Sequence changes in a minibinder designed against the minor capsid protein

The target was the minor capsid protein, with the sequence: MSLAARKFVNDLLVNEFPVRYPVAWENAAFTPPADGSIWLKYDYTEVDTVTYGLSRKCKYYVGMVQISVFFSPGTGIDKPRQIANQLAESIVDGTMLDSGTIYESGVVNPVIKSKSGWFIPVRFYVRLD

The starting binder had the sequence: MSEREALREFGREFVREPLRHLPGGRRSKRRKEKILRAFRQFLLNMNELDDEQKRIIREAVEEMVEEI

Folding the sequences together gives this model.
Amino acid sequence: MSLAARKFVNDLLVNEFPVRYPVAWENAAFTPPADGSIWLKYDYTEVDTVTYGLSRKCKYYVGMVQISVFFSPGTGIDKPRQIANQLAESIVDGTMLDSGTIYESGVVNPVIKSKSGWFIPVRFYVRLD
Amino acid sequence: MSEREALREFGREFVREPLRHLPGGRRSKRRKEKILRAFRQFLLNMNELDDEQKRIIREAVEEMVEEI
Repeated sequence: MSLAARKFVNDLLVNEFPVRYPVAWENAAFTPPADGSIWLKYDYTEVDTVTYGLSRKCKYYVGMVQISVFFSPGTGIDKPRQIANQLAESIVDGTMLDSGTIYESGVVNPVIKSKSGWFIPVRFYVRLD
Repeated sequence: MSEREALREFGREFVREPLRHLPGGRRSKRRKEKILRAFRQFLLNMNELDDEQKRIIREAVEEMVEEI
């Protein structure tokens, strides 16, 4: 279950950033800022389920978390990149979650230019119990 | 970096880490198929991307999985 990953990201955004960016959470109503200001999107994808132990009663889940930093074309990229880099630096391998761990550090990917806005993906992986 | 290459890297970064932890032998093929299924679902849900962008991403991922 991805609740631990969502809580981690929410806490990170609350604790490490002085500005509260609007966040499009999964399956929640969201309208991008009308003025074209920066907003974030949270996506979680369960990639694998690993069963282990002699009785095969133990499981953990491998998930990929993507936080996308959306911004309007023509508004500059320095601040969106600063935000993405801050996110990646704050997502540290081995960090404990309520019920799991981050097992790969955050990685910033190249800008994607979409019709809905340009965005910078930040990704990391979690192992959830 | 070109827009095309940025899209290809977007896809490859989705699968890079899961593919590093593949089991050996016959179980590797099953695990690759699970990873690809998760990827395709993720990509379907990326409504921000158009069909051509999704095709470029998908092809890069398929190439990477074939190489492993």

All structures were modeled, and the binding outcomes were predicted from them rather than measured.

Candidate 1 changed the binder from F to A at position 10, E to M at position 48 and Q to E at position 53. It was predicted to perform on par with the starting design, which remained the parent sequence. Binder F10 had lain against target Q66, I112, F119, P121 and R123, whereas A10 reached only I112. Binder M48 gave up a salt bridge to target K41 but reached F119, and binder E53 hydrogen-bonded to target S114 and the K115 backbone. These gains may have offset the losses.

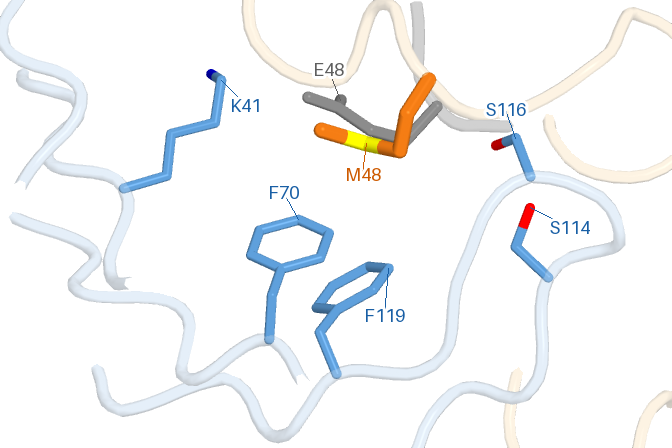
E to M at position 48 near target K41, F70, S116 and F119, with the old side chain gray, the new one orange and target residues blue. In every panel, a dashed line is a polar contact in that particular model; the text counts only contacts that most of the models share.

Candidate 2, with F to N at position 10 and E to L at position 17, was a better predicted binder and became the parent sequence. Binder N10 traded broad aromatic packing for hydrogen bonds to target R123 and the P110 backbone. Binder L17 stayed against target Y125 while removing a negative charge beside target E104. Relief of that repulsion plausibly helped, although neither change was tested alone.

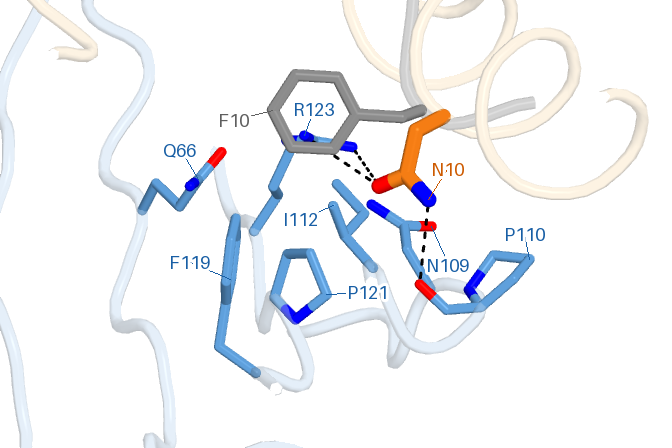
F to N at position 10, with target P110, I112 and R123.

Candidate 3 introduced P to T at position 18, H to Q at position 21 and F to H at position 42. Predicted binding was greatly enhanced, and all three were carried forward. Binder T18 remained against target V47 and hydrogen-bonded to Y125 through both side chain and backbone; replacing proline may also have regularized the first helix. Binder Q21 settled against target V62 and Y125, where histidine had only grazed Y103 and E104. Binder H42 preserved ring packing on target T45, M64 and Q66 while adding hydrogen bonds to Q66 and R123, suggesting that a polar ring suited this partly polar strand surface.

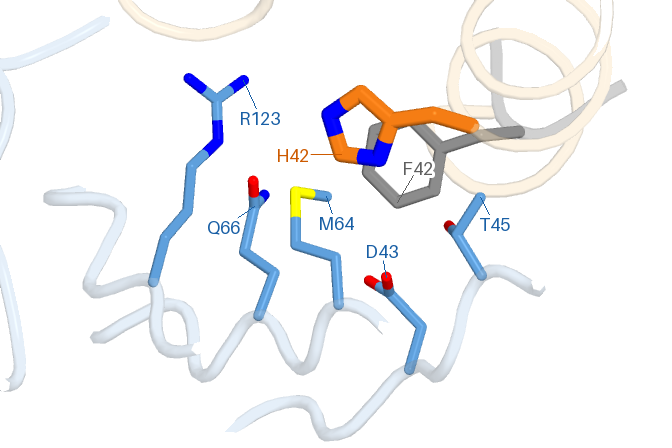
F to H at position 42, with target T45, M64, Q66 and R123.

Candidate 4 combined N to A at position 10, T to I at position 18 and E to N at position 48. The computed outcome was a much less stable complex, and the changes were dropped. Binder A10 lost the side-chain hydrogen bond to target R123, binder I18 touched target Y125 without hydrogen-bonding to it, and neutral binder N48 could not keep the salt bridge to target K41. The combined loss of polar interactions probably accounted for the decline.

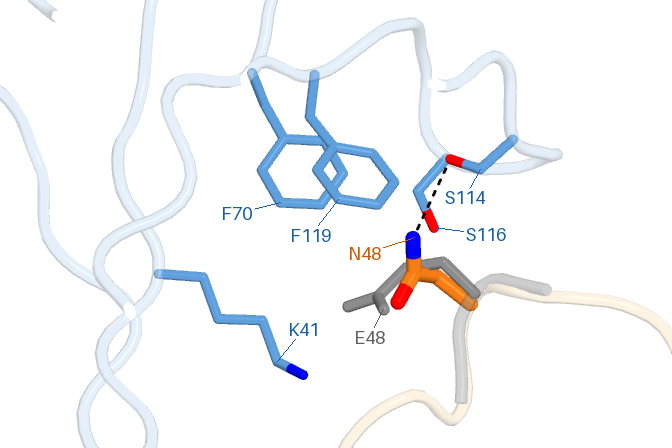
E to N at position 48, with target K41, F70 and S114.

In candidate 5, F to W at position 14 and A to Y at position 38 strongly disfavored predicted binding and were not kept. Binder W14 lost phenylalanine's contact with target M64, while binder Y38 spread beyond target V47 onto T45 and E46. Binder E13 also lost its polar links to target N109 and R123. The larger rings may have disturbed the seating of the helices.

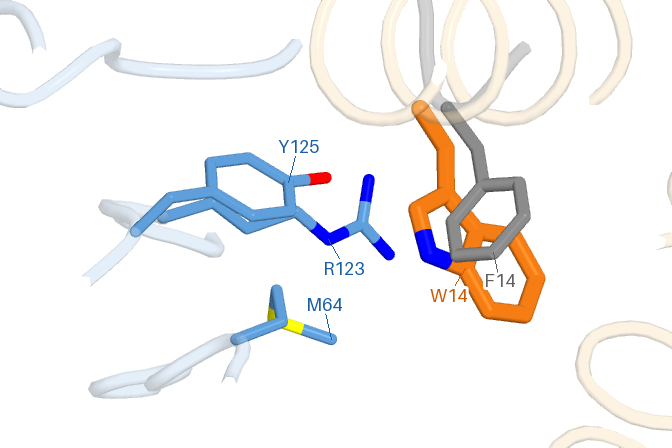
F to W at position 14, with target M64, R123 and Y125.

Candidate 6 carried A to G at position 6, F to M at position 14 and E to D at position 48. The expected effect was weaker binding, so the parent sequence stood. Binder M14 still touched target M64 and R123, and binder D48 still paired with target K41. However, the binder N10 backbone and E13 side chain lost their bonds to target R123. Flexible glycine may also have loosened the first helix.

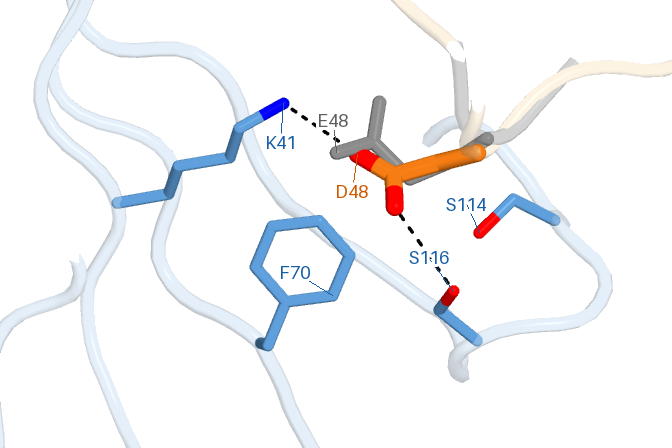
E to D at position 48, with target K41, F70 and S116.

Candidate 7, with E to D at position 3, N to Y at position 10 and N to P at position 47, was predicted to perform better than the parent sequence and replaced it. Binder Y10 covered target Q66, I112, F119, P121 and R123, as the original phenylalanine had, and added a hydrogen bond to Q66. Binder D3 maintained the salt bridge to target K113, and binder P47 stayed at the edge of the interface. Elsewhere, binder H42 gained a hydrogen bond to target D43, and binder M46 reached target F119. Tyrosine altered the contacts most visibly, but its contribution was not isolated.

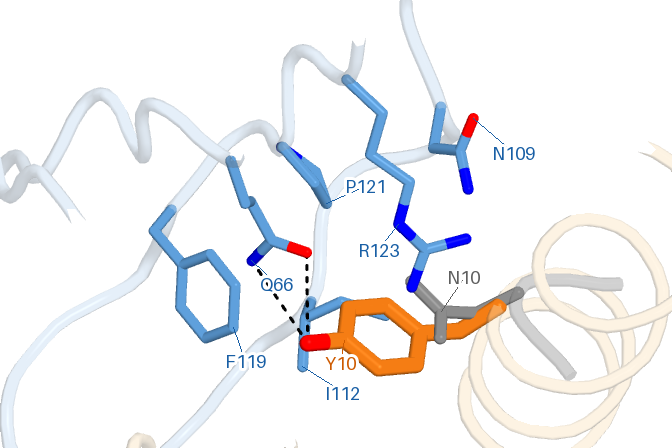
N to Y at position 10, with target Q66, I112, F119, P121 and R123.

Candidate 8, with K to R at position 32 and N to L at position 45, was modeled to be as good a binder as the parent sequence, which was retained. Neither residue at position 32 engaged the target consistently. Binder L45 lost a hydrogen bond to the target Y44 backbone but kept its own backbone bond to target K41 and its contact with D43, suggesting that the amide was dispensable.

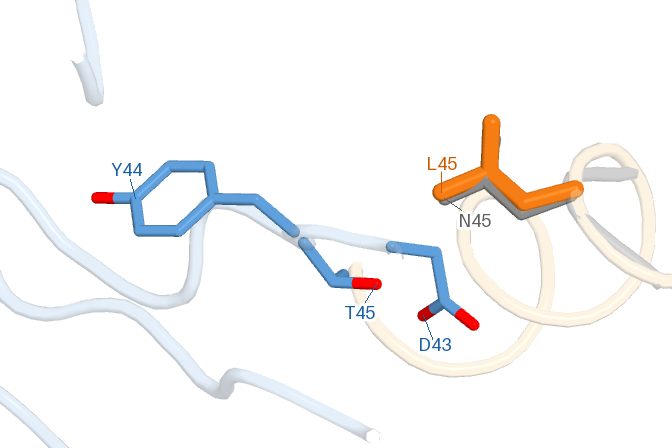
N to L at position 45, with target D43, Y44 and T45.

Following F to Y at position 14 and Q to N at position 53 in candidate 9, predicted binding was essentially unaltered, and neither was adopted. Binder Y14 rested on target M64 as phenylalanine had. The shorter binder N53 no longer bonded to the target K113 backbone, while binder Q21 gained a possibly compensating bond to the target Y103 backbone.

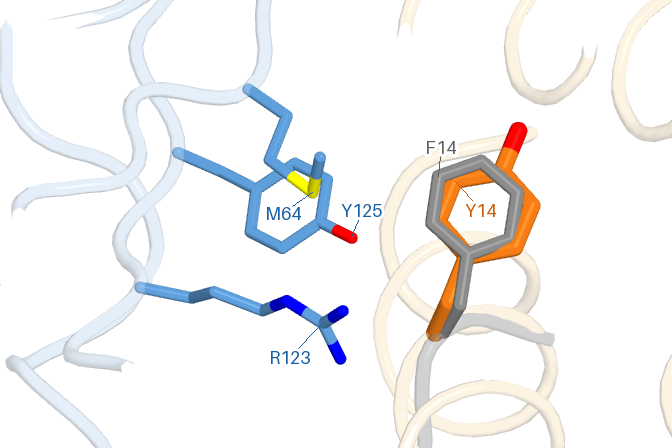
F to Y at position 14, with target M64, R123 and Y125.

Candidate 10 made the changes D to E at position 3 and E to R at position 9. They left the modeled complex about as stable and were not kept. Binder E3 touched target K113 without the salt bridge, and binder position 9 lay against target P110 with either charge. Neither the ion pair nor that charge appeared decisive.

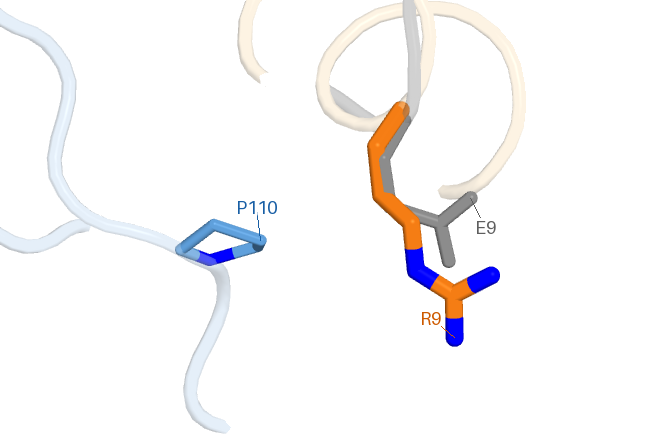
E to R at position 9, with target P110.

Applied to the parent sequence in candidate 11, Y to T at position 10 and H to K at position 42 disfavored predicted binding and were discarded. Binder T10 hydrogen-bonded to target N109 and R123 but no longer covered Q66, F119 or P121. Binder K42 kept its contacts with target M64 and Q66 and formed a salt bridge with D43. The new polar interactions apparently did not make up for removing both rings.

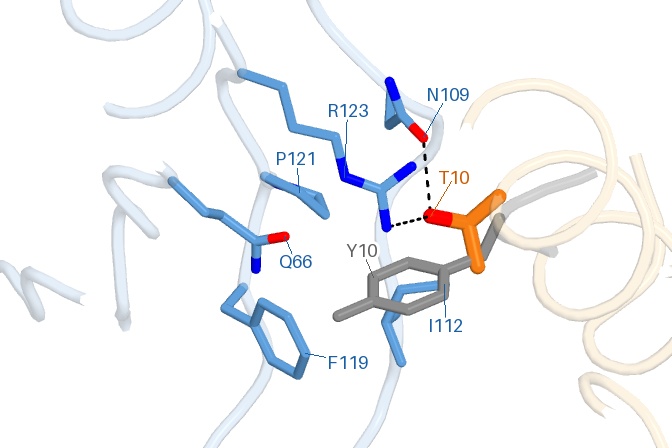
Y to T at position 10, with target Q66, N109, I112 and R123.

Candidate 12 combined Y to N at position 10, G to H at position 24 and R to K at position 31. Binding was expected to be neither stronger nor weaker, and the parent sequence stood. Binder N10 again replaced ring packing with hydrogen bonds to target R123 and the P110 backbone, while positions 24 and 31 made no lasting contact before or after. Binder H42 lost its bonds to target D43 and Q66, but binder R26 paired with target D48. Tyrosine at position 10 thus seemed replaceable in this setting.

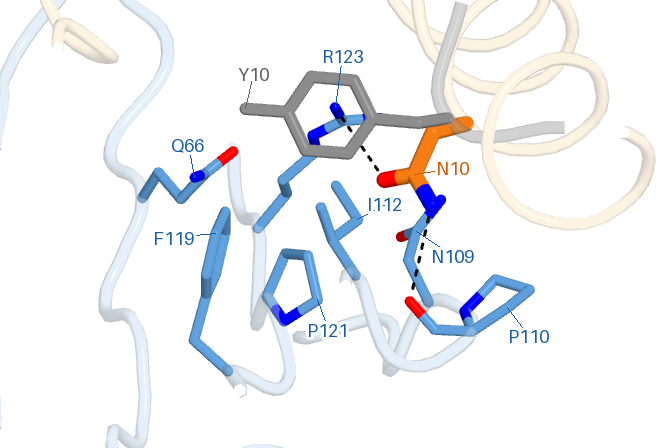
Y to N at position 10, with target N109, P110, I112 and R123.

Candidate 13, with N to H at position 45 and M to Q at position 46, was predicted to perform on par with the parent sequence and was set aside. Binder H45 retained the backbone hydrogen bond to target K41 and the contact with D43. Binder Q46 exchanged methionine's packing against target K41 and F119 for hydrogen bonds to K41 and D43, seemingly an even trade.

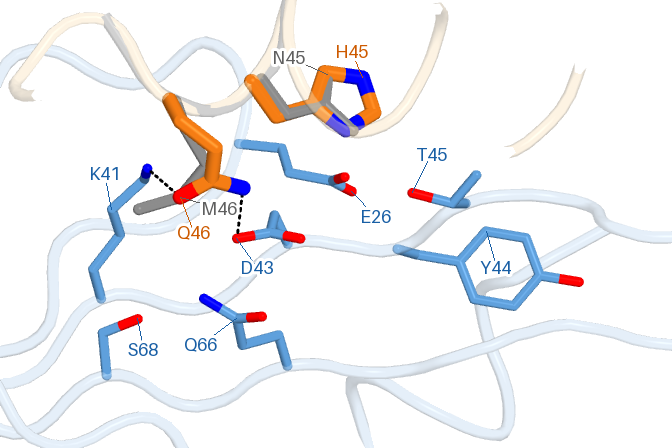
N to H at position 45 and M to Q at position 46, with target K41, D43 and Y44.

Candidate 14 carried Y to F at position 10, E to L at position 13 and K to I at position 34. It was computed to bind about as well as the parent sequence, which was kept. Binder F10 lacked the hydroxyl that had bonded to target Q66 but still covered I112 and P121, and binder L13 stayed on target N109. Binder I34 lost the salt bridge to target D48 and reached V47; binder R26 paired with target D48 instead, perhaps compensating.

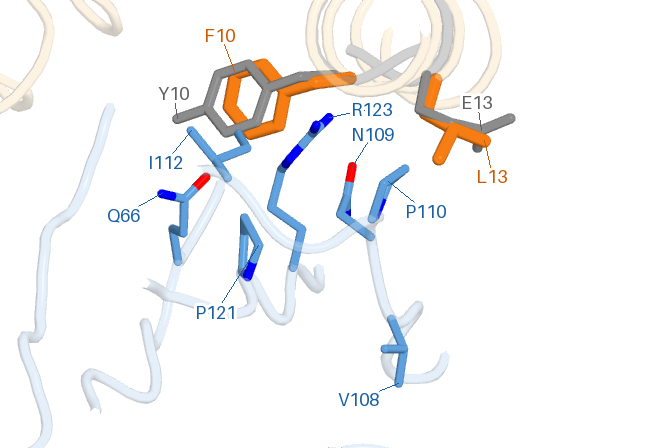
Y to F at position 10 and E to L at position 13, with target Q66, N109, I112 and P121.

Candidate 15 introduced Y to F at position 10, F to R at position 14 and R to A at position 37. Predicted binding was sharply reduced, and the changes were dropped. Binder R14 put a charge against hydrophobic target M64, binder A37 lost arginine's hydrogen bond to the target V47 backbone, and binder T18 lost its backbone bond to target Y125. Binder F10 again made no hydrogen bond to target Q66, but this had been tolerated in candidate 14, making the other two changes likelier causes.

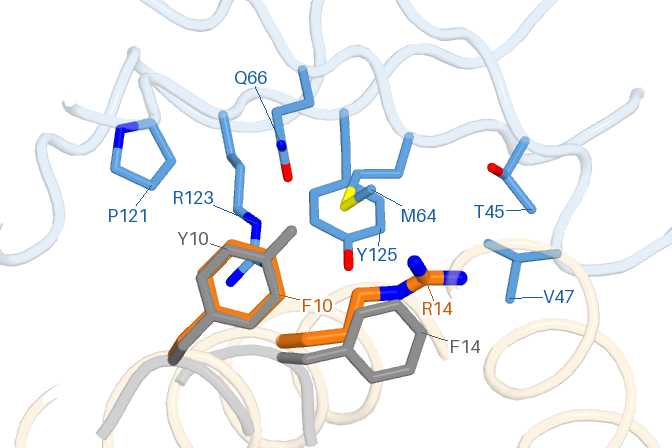
Y to F at position 10 and F to R at position 14, with target M64, Q66, R123 and Y125.

In candidate 16, E to S at position 13 and Q to K at position 53 left the predicted stability of the complex about the same and were not adopted. Binder S13 hydrogen-bonded to target N109, which glutamate had merely touched. Binder K53 stayed against target S114 but lost the bond to the K113 backbone, so the effects may have canceled.

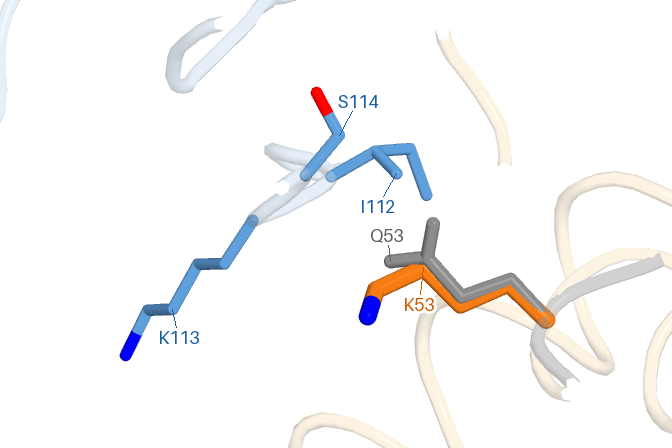
Q to K at position 53, with target I112, K113 and S114.

Candidate 7 was the best design overall and was predicted to bind far better than the start, with a confidently modeled interface. It had acquired D3, Y10, L17, T18, Q21, H42 and P47, giving the sequence: MSDREALREYGREFVRLTLRQLPGGRRSKRRKEKILRAFRQHLLNMPELDDEQKRIIREAVEEMVEEI

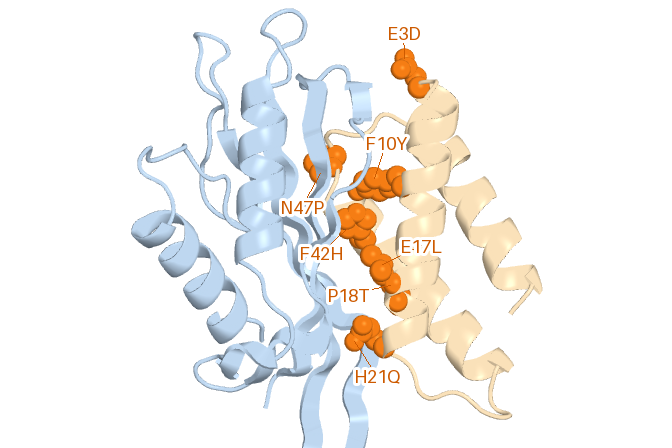
The final complex, with the target pale blue, the binder pale orange and side chains that differ from the start as orange spheres.

Because changes were always made in groups, the preferences at single positions remained inferences. The predictions favored a binder that covered the target's strands with a mixture of nonpolar packing and hydrogen bonds. On the first helix, this meant tyrosine at position 10 against target Q66, I112 and P121, though phenylalanine or asparagine could serve, and phenylalanine or tyrosine at position 14 against target M64. Around target Y125, it meant an uncharged, hydrophobic residue at position 17, a small hydroxyl-bearing one at position 18 and glutamine at position 21. On the second helix and following loop, the favored design had arginine at position 37 and alanine at position 38 beside target V47, a polar ring at position 42 near target D43 and Q66, and an acid at position 48 facing target K41, although methionine there was tolerated in one combination.

Binder positions 3, 9, 13, 34, 45, 46 and 53 accepted substitutions with little net predicted effect. The predictions most disfavored combinations that added bulk at positions 14 and 38, placed a charge at position 14 while removing binder R37, or stripped the polar interactions from positions 10, 18 and 48 together.